A Minibinder at the Strand Edge of an ABM Domain

A methionine sits on a helix of the target, close to a proline and facing the edge of a β-sheet, so that a partner can meet both greasy side chains and exposed backbone in one place. The target is an ABM domain-containing protein from Alphaproteobacteria, possibly a single domain of it, and the binder is a 73-residue miniprotein. All structures and binding outcomes described here come from computation, not experiment.

Target sequence: MADLTNVAYFTAKPGRSGELGDELLQLVTPSRNEEGCLRYEIHQSNDVPDVWMVLEDWRHASDFKLHMNTPYVQAFMAKVPDLCVEDVEICGYQQRSPQV

Starting binder: ENVVLYKEYEEGDYYIDLYSSQDGDKKIYFASVQKKNEPVTRIYLANFEEENGEFKFLLNTPEEIKKAILSVV

In silico complex, binder last:
């Protein structure tokens, strides 16, 4: 069971959505290999294709902090000013439904 | 490969994590800013640069977030 669920939205600059998606997708395998990562999913908005959503489940909040310290996340974050129209905001959630 | 430096700060109601590296005459920063809340509510991520003592935020970072970051740099 995850102690922290994160949702983050990324809005690509015009013409950069495909590149943003490719960069986000490169994070999936290394993130899922992190011991504390219970879910790591990349979604593209049907209504606004420039918008991408990342859904993450972490065993503990400290595992998300470790994730942020990895070189692949840092390398991705360095590209955000070039690929995205605004800063990234990550919203934290607590799962209230029972584990299936 | 540039070395990435990492430092944690507490400032007012925020935890601030800074990542920085040197790129020529510029210092390149990425900051993670979150309110001191349990459970975690919201984390702001900002990219900024420093050159010759001048700081430049690369996107439209909220003023409250800029103020918090600049208080620890």
């Amino acid at each position: 069971m995850a102690d922290l669920t994160n949702v983050a939205y990324f809005t690509a600059k015009p013409g950069r959505s495909g590149e943003l998606g490719d960069e986000l997708l490169q994070l999936v395998t290394p993130s899922r290999n992190e011991e504390g990562c219970l879910r790591y999913e990349i979604h593209q908005s049907n209504d606004v294709p420039d918008v991408w959503m990342v859904l993450e489940d972490w065993r503990h909040a400290s595992d998300f902090k470790l994730h942020m310290n990895t070189p692949y996340v840092q390398a991705f974050m360095a590209k955000v000013p070039d690929l995205c129209v605004e800063d990234v905001e990550i919203c934290g959630y607590q799962q209230r439904s029972p584990q299936v | 490969e540039n070395v990435v430096l990492y430092k944690e700060y507490e400032e007012g109601d925020y935890y601030i994590d800074l990542y920085s590296s040197q790129d020529g005459d510029k210092k390149i920063y990425f900051a993670s800013v979150q309110k001191k809340n349990e459970p975690v509510t919201r984390i702001y991520l900002a990219n900024f640069e420093e050159e010759n003592g001048e700081f430049k935020f690369l996107l439209n970072t909220p003023e409250e977030i800029k103020k918090a970051i600049l208080s620890v740099v």

The methionine is the target's Met77, flanked by Met68, Val80 and Pro81. The binder's fourth strand and the loop before it pair with target Val88, Ile90 and Gly92 through backbone hydrogen bonds, while another binder loop lies over Pro81, Glu86 and Asp87. Mutations are always in the binder, and the residues they touch belong to the target. Each mutant is compared with the parent sequence, the best design up to that point.

The first mutant combines Leu59→Arg and Asn60→Gln. In this loop, Leu59 rests on Pro81, Glu86 and Asp87, while Asn60 only grazes Asp87. Computed binding drops sharply. The model cannot place the mutant with confidence, so there are no contacts to interpret, but a positive charge near acidic residues is evidently no guarantee of improvement.

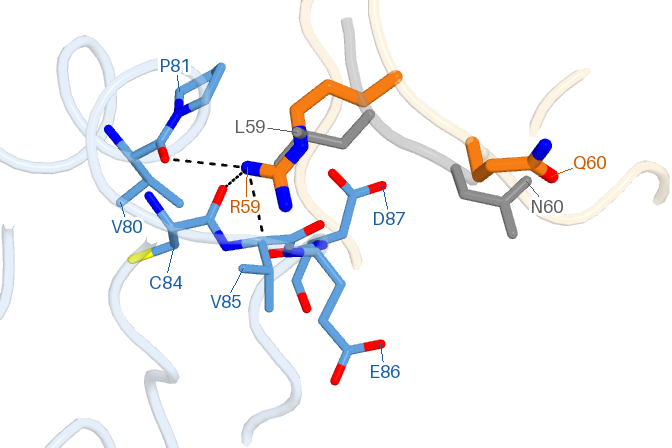
Leu59→Arg and Asn60→Gln near target Pro81, Glu86 and Asp87, with old side chains in gray, new ones in orange and target residues in blue. The close-ups each come from a single predicted structure, whose polar contacts are dashed; some don't hold up in repeat predictions, and the text doesn't count them.

Glu8→Met replaces a first-strand salt bridge to Lys65, and Asn47→Ile replaces a fourth-strand residue that lies against Pro81 and hydrogen-bonds to the Met77 backbone. The mutant is predicted to bind worse. Met8 leans on Lys65, and Ile47 meets Met77, Val80 and Pro81. The added nonpolar contact may not repay the polar bonds given up.

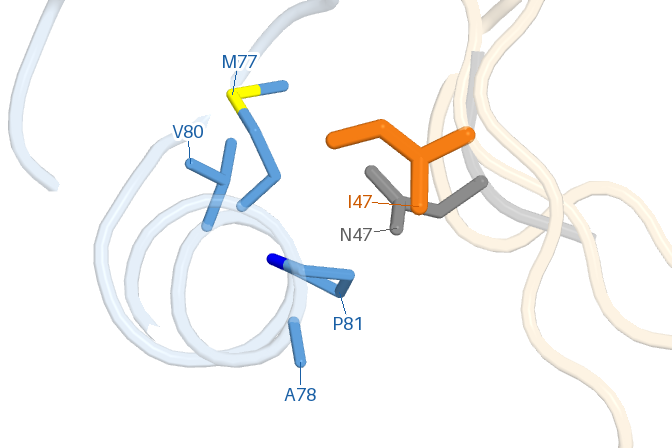
Asn47→Ile beside target Met77, Val80 and Pro81.

Leu58→Phe and Asn60→Phe put aromatic rings in the loop, where Leu58 lies on Pro81 and Asn60 skims Asp87. This mutant scores far below the parent sequence and has no reliable bound structure. The rings may be too bulky for the loop, though no contacts are available to test that idea.

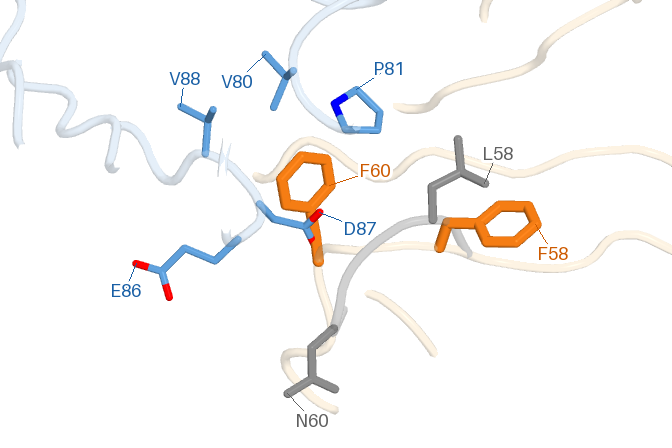
Leu58→Phe and Asn60→Phe, laid onto the parent's pose, near target Pro81, Glu86 and Asp87.

Tyr44→Thr and Asn47→Phe both fall on the fourth strand. Tyr44 packs against Glu89 and hydrogen-bonds to it, while Asn47 touches Met77 and Pro81. Computed binding goes up, and this mutant becomes the parent sequence. Thr44 keeps both interactions with Glu89 and adds Asp87. Phe47 spans Met77, Val80, Pro81 and Val88, plausibly filling the nonpolar space between helix and strand, although the threonine may share the credit.

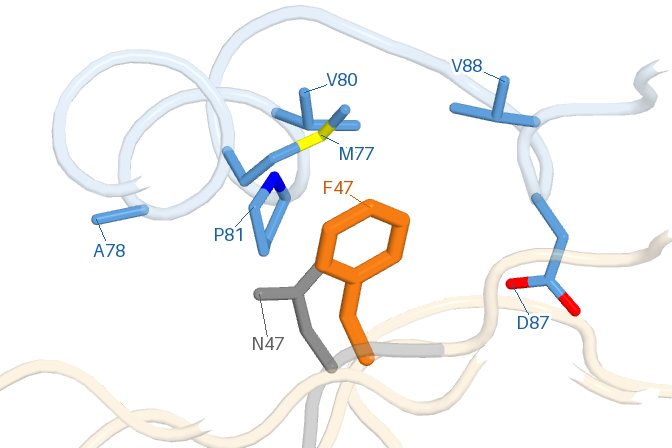
Asn47→Phe among target Met77, Val80, Pro81 and Val88.

Next, Tyr19→Phe accompanies Leu45→Gly. Tyr19, on the second strand, contacts Met68, and Leu45 reaches from the fourth strand to Met68, Met77, Val88 and Ile90. The pair is predicted to be severely damaging. Phe19 touches Met68, Asn69 and Gln74, but Gly45 retains only the backbone hydrogen bond to Val88. A gap in the hydrophobic center is the likeliest explanation.

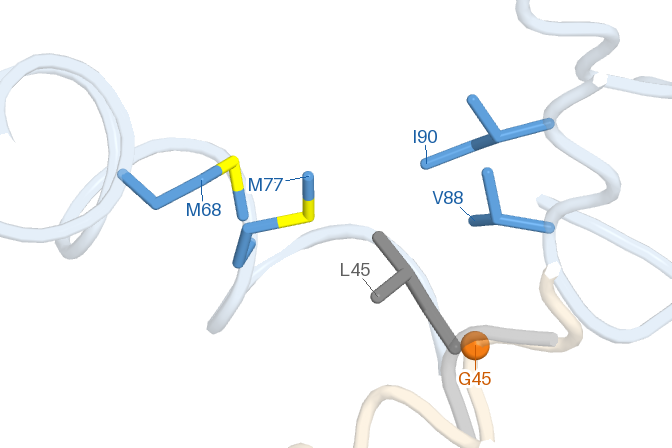
Leu45→Gly facing target Met68, Met77, Val88 and Ile90.

Arg42→Glu and Leu59→Asp introduce acids where Arg42 lies against Cys91 and Leu59 against Pro81 and Glu86. The mutant is less likely to bind, by the model. Glu42 sits near the like charge of Glu89, and Asp59 makes no lasting contact. Repulsion from this acidic stretch of the target and lost loop packing could both contribute.

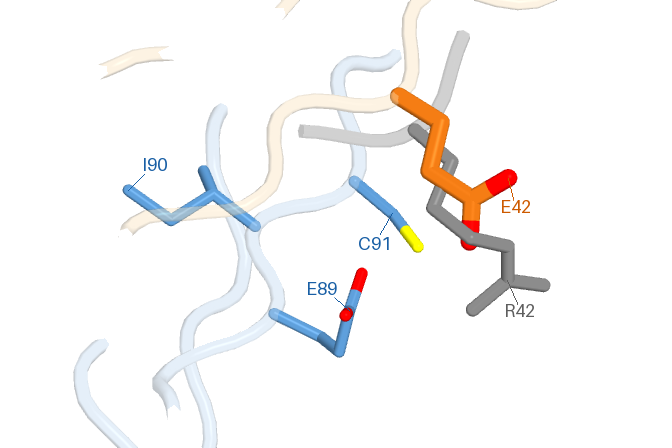
Arg42→Glu beside target Glu89, Ile90 and Cys91.

Leu58→Met and Asn60→Met bring flexible side chains to the loop, where Leu58 covers Pro81 and Asn60 brushes Val85 and Asp87. The mutant is predicted to bind much worse. Met58 has no steady partner, and Met60 hardly reaches Asp87. As with the phenylalanines, the cost could lie in the packing on Pro81 or in the loop's own shape, which asparagine may support.

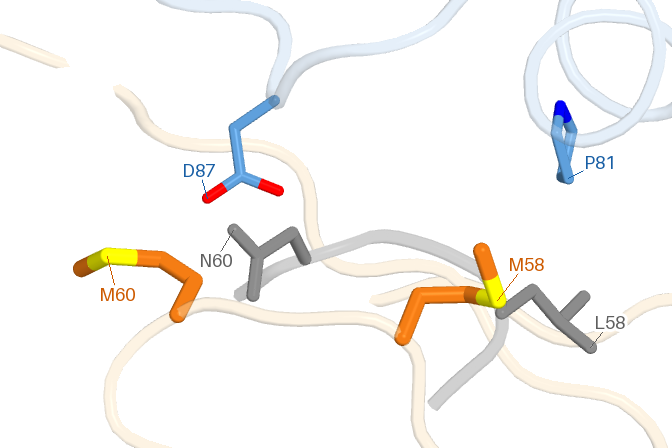
Leu58→Met and Asn60→Met near target Pro81 and Asp87.

Thr41→Ile and Thr61→Asn alter separate loops. Thr41 lies against Gly92 and shares a backbone hydrogen bond with it, while Thr61 hydrogen-bonds to Asp87. Computed binding falls steeply. Asn61 preserves its bond, but Ile41 only grazes Gly92, and binder Thr44 loses its hold on Glu89. This suggests that the strand pairing has loosened at one end.

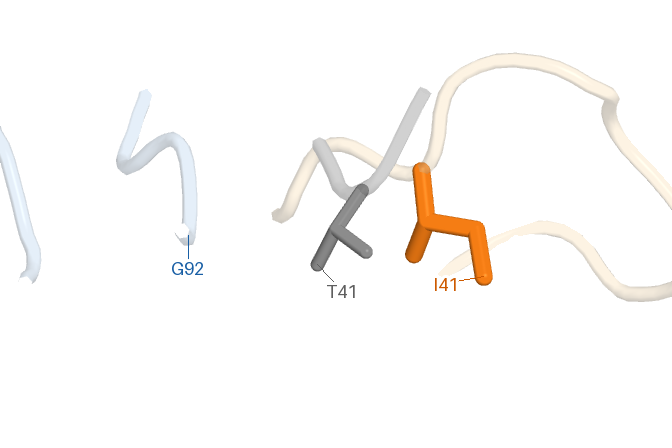
Thr41→Ile next to target Gly92.

Tyr19→Ser shortens a side chain that touches Met68, and Ile43→Leu reshapes one whose backbone pairs with Ile90. The mutant scores below the parent sequence. Leu43 keeps the pairing, whereas Ser19 leaves Met68 and makes only glancing contact with Asn69 and Gln74. Poorer coverage of that helical surface may be responsible, though the leucine cannot be excluded.

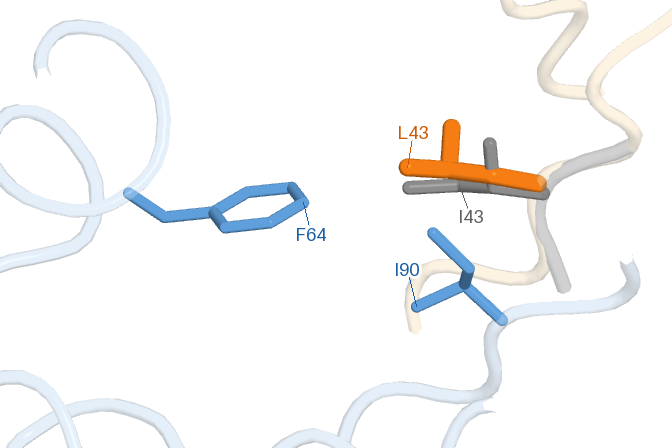
Ile43→Leu near target Phe64 and Ile90.

Ile28→Arg changes a third-strand residue resting on Ala78, and Leu45→Ile changes the residue set among Met68, Met77, Val88 and Ile90. The combination is predicted to be advantageous and is carried forward as the parent sequence. Arg28 forms a salt bridge with Asp82, Ile45 keeps the leucine's partners, and binder Ile43 now meets Phe64. The charge pair may help, as may the preference of β-branched isoleucine for strands.

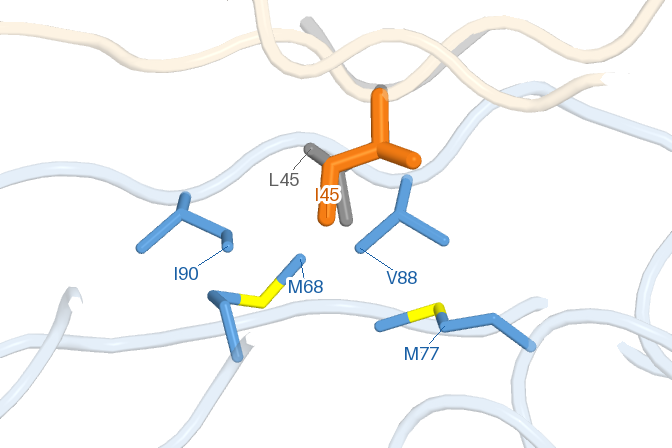
Leu45→Ile among target Met68, Met77, Val88 and Ile90.

Val40→Thr is paired with Phe47→Asp. Val40, in a loop, lightly touches Leu4, Ala61 and Gly92, while Phe47 occupies the patch of Met77, Val80, Pro81 and Val88. The mutant is far less likely to bind, by the model. Thr40 has no stable contact, Asp47 reaches only Pro81, and the binder's Arg28 salt bridge disappears. A small charged group probably suits this nonpolar patch poorly.

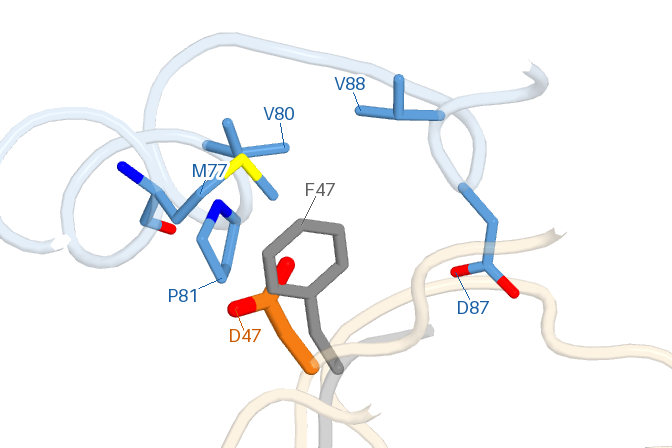
Phe47→Asp near target Met77, Val80, Pro81 and Val88.

Pro39→Ser replaces a loop proline lying on Gln94, and Phe47→Tyr adds a hydroxyl to the ring between Met77 and Val88. Computed binding goes down by a wide margin. Ser39 loses Gln94, Tyr47 loses Met77, and binder Ile45 parts from both Met68 and Met77. The hydroxyl may disturb the central packing, and losing the proline may loosen its loop.

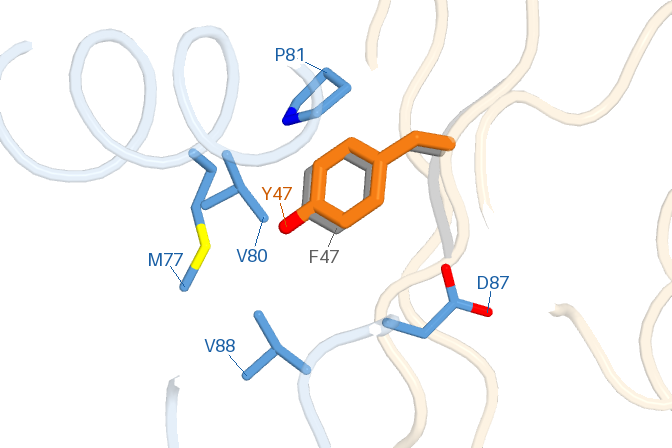
Phe47→Tyr beside target Met77, Val80, Pro81 and Val88.

Thr41→Asp and Leu59→Tyr replace the backbone partner of Gly92 and the leucine covering Pro81, Val85, Glu86 and Asp87. The pair is predicted to be tolerated, with essentially no change, and the parent sequence stays. Asp41 keeps the backbone bond that Ile41 lost. Tyr59 packs along Cys84 through Asp87 and hydrogen-bonds to the backbones of Val80 and Cys84. Those gains may be offset as binder Ile45 loses Met68 and Ile90.

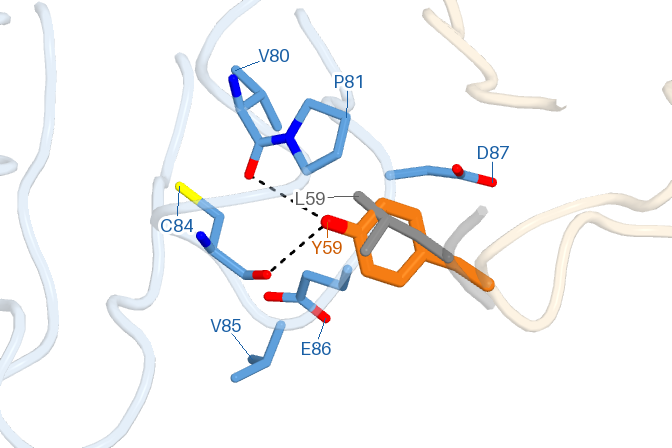
Leu59→Tyr beside target Val80, Pro81 and the loop from Cys84 to Asp87.

Glu8→Ile removes the acid paired with Lys65, and Ile43→Val trims a side chain touching Phe64. The mutant scores about level with the parent sequence and is not retained. Ile8 has no persistent contact, and Val43 loses Phe64 but still pairs with Ile90. Both lost contacts appear dispensable here, which makes the salt bridge a weaker explanation for the earlier result with Met8.

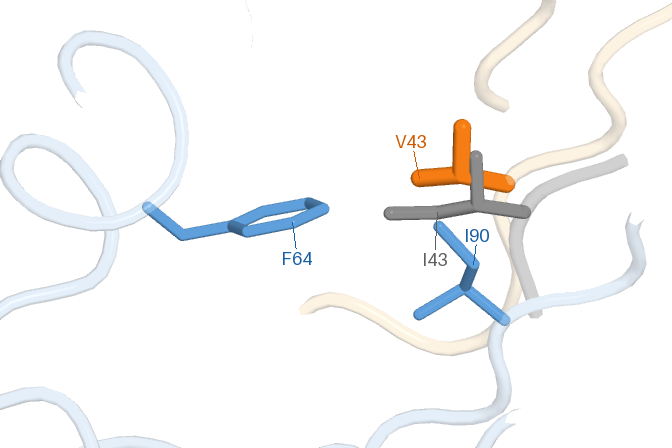
Ile43→Val near target Phe64 and Ile90.

Arg28→Ser and Phe47→Met replace the partner of Asp82 and the ring on the Met77 patch. The mutant is predicted to bind far worse. Ser28 makes no steady contact, and Met47 holds Met77 and Pro81 but misses Val80 and Val88. The lost salt bridge and the thinner packing are both plausible causes.

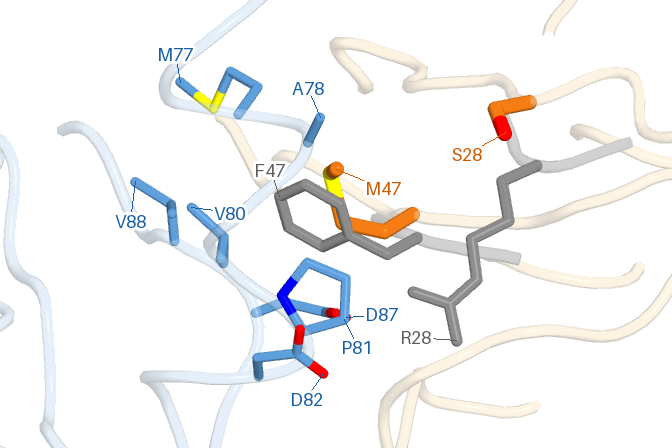
Phe47→Met and Arg28→Ser near target Met77, Val80, Pro81, Asp82 and Val88.

Ala46→Gly and Phe47→Leu alter neighbors on the fourth strand, the alanine just grazing Asp87 and the phenylalanine bridging Met77 and Val88. The mutant scores well below the parent sequence. Gly46 still grazes Asp87, but Leu47 reaches only Val80 and Pro81, and binder Arg28 leaves Asp82. Leucine seems too small to span the patch, and glycine may also destabilize the strand.

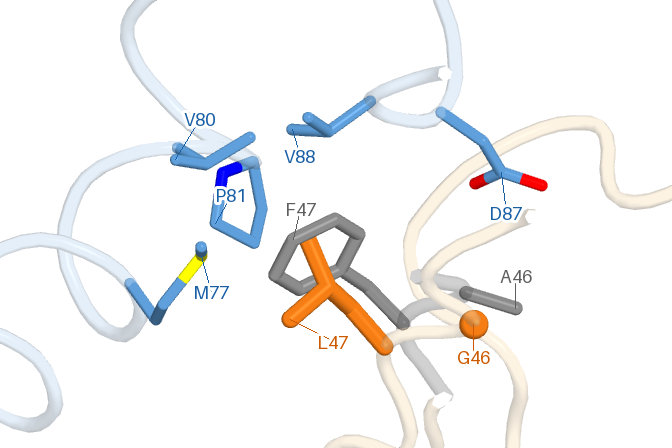
Ala46→Gly and Phe47→Leu near target Val80, Pro81, Asp87 and Val88.

Tyr19→Phe takes a hydroxyl from the ring on Met68 and Gln74, while Phe47→Tyr adds one to the ring on the Met77 patch. Computed binding goes down. Tyr47 keeps the phenylalanine's partners and hydrogen-bonds to the Met77 backbone, yet Phe19 loses Met68, and binder Ile45 loses Met68 and Ile90. Both Tyr47 mutants weaken the packing of Ile45, suggesting that the hydroxyl shifts the fit.

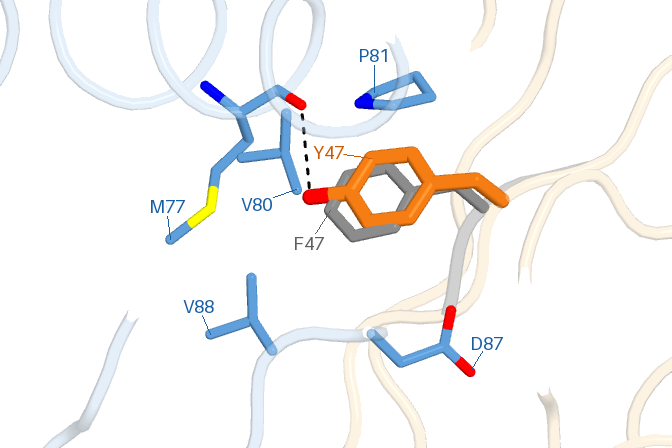
Phe47→Tyr among target Met77, Val80, Pro81 and Val88.

Glu8→Leu and Tyr19→Arg replace the acid facing Lys65 and the ring lying on Met68 and Gln74. These mutations are predicted to be highly damaging, and the model settles on no trustworthy complex. Since isoleucine at position 8 was tolerated in another pair, suspicion falls more on the arginine, which puts a charge where a ring covered methionine.

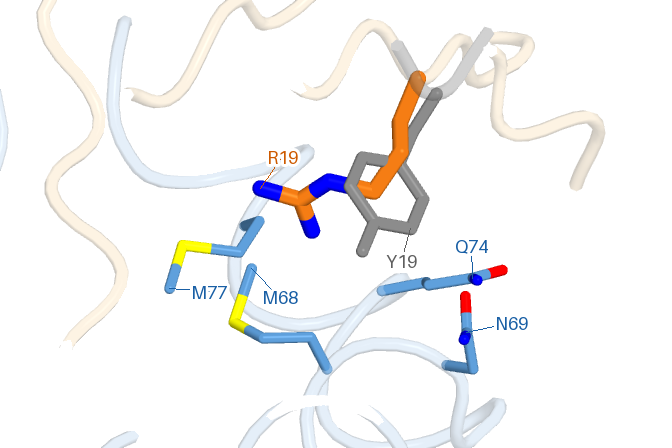
Tyr19→Arg, laid onto the parent's pose, near target Met68, Asn69, Gln74 and Met77.

The best design overall carries Ile28→Arg, Tyr44→Thr, Leu45→Ile and Asn47→Phe. It is predicted to bind better than the starting binder, and its interface is modelled with confidence.

Final binder: ENVVLYKEYEEGDYYIDLYSSQDGDKKRYFASVQKKNEPVTRITIAFFEEENGEFKFLLNTPEEIKKAILSVV

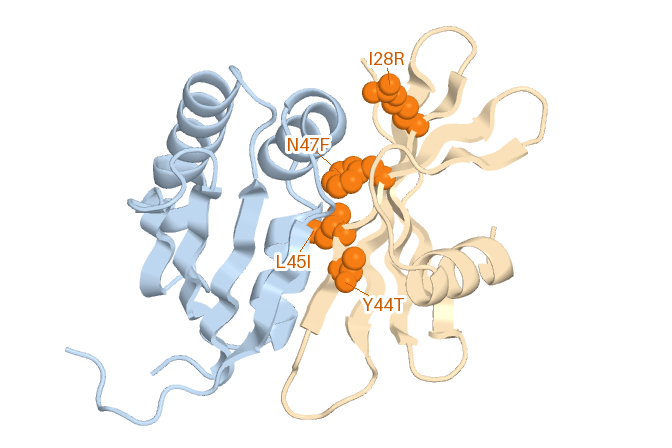
The whole final complex, with the target in pale blue, the binder in pale orange and side chains that differ from the start as orange spheres.

For this target, the predictions favor a binder that pairs its backbone with Val88, Ile90 and Gly92 and fills the adjoining hydrophobic surface. Binder position 45 calls for a branched aliphatic side chain, isoleucine or leucine, against Met68, Met77, Val88 and Ile90. Position 47 does best with phenylalanine spanning Met77, Val80, Pro81 and Val88. Around this center, the favored binder has Tyr19 on Met68 and Gln74, Arg28 opposite Asp82, and Arg42 and Thr44 beside Glu89. Its loops keep Pro39, Leu58 and Asn60, with leucine or tyrosine at 59. Positions 8 and 43 appear more forgiving.

The predictions disfavor glycine at binder position 45, smaller, flexible or polar substitutes for Phe47, an acid next to the target's Glu89, and charged residues at 59. Because every mutant carries a pair of mutations, these preferences are inferences, and they are best supported where several mutants agree, as at position 47.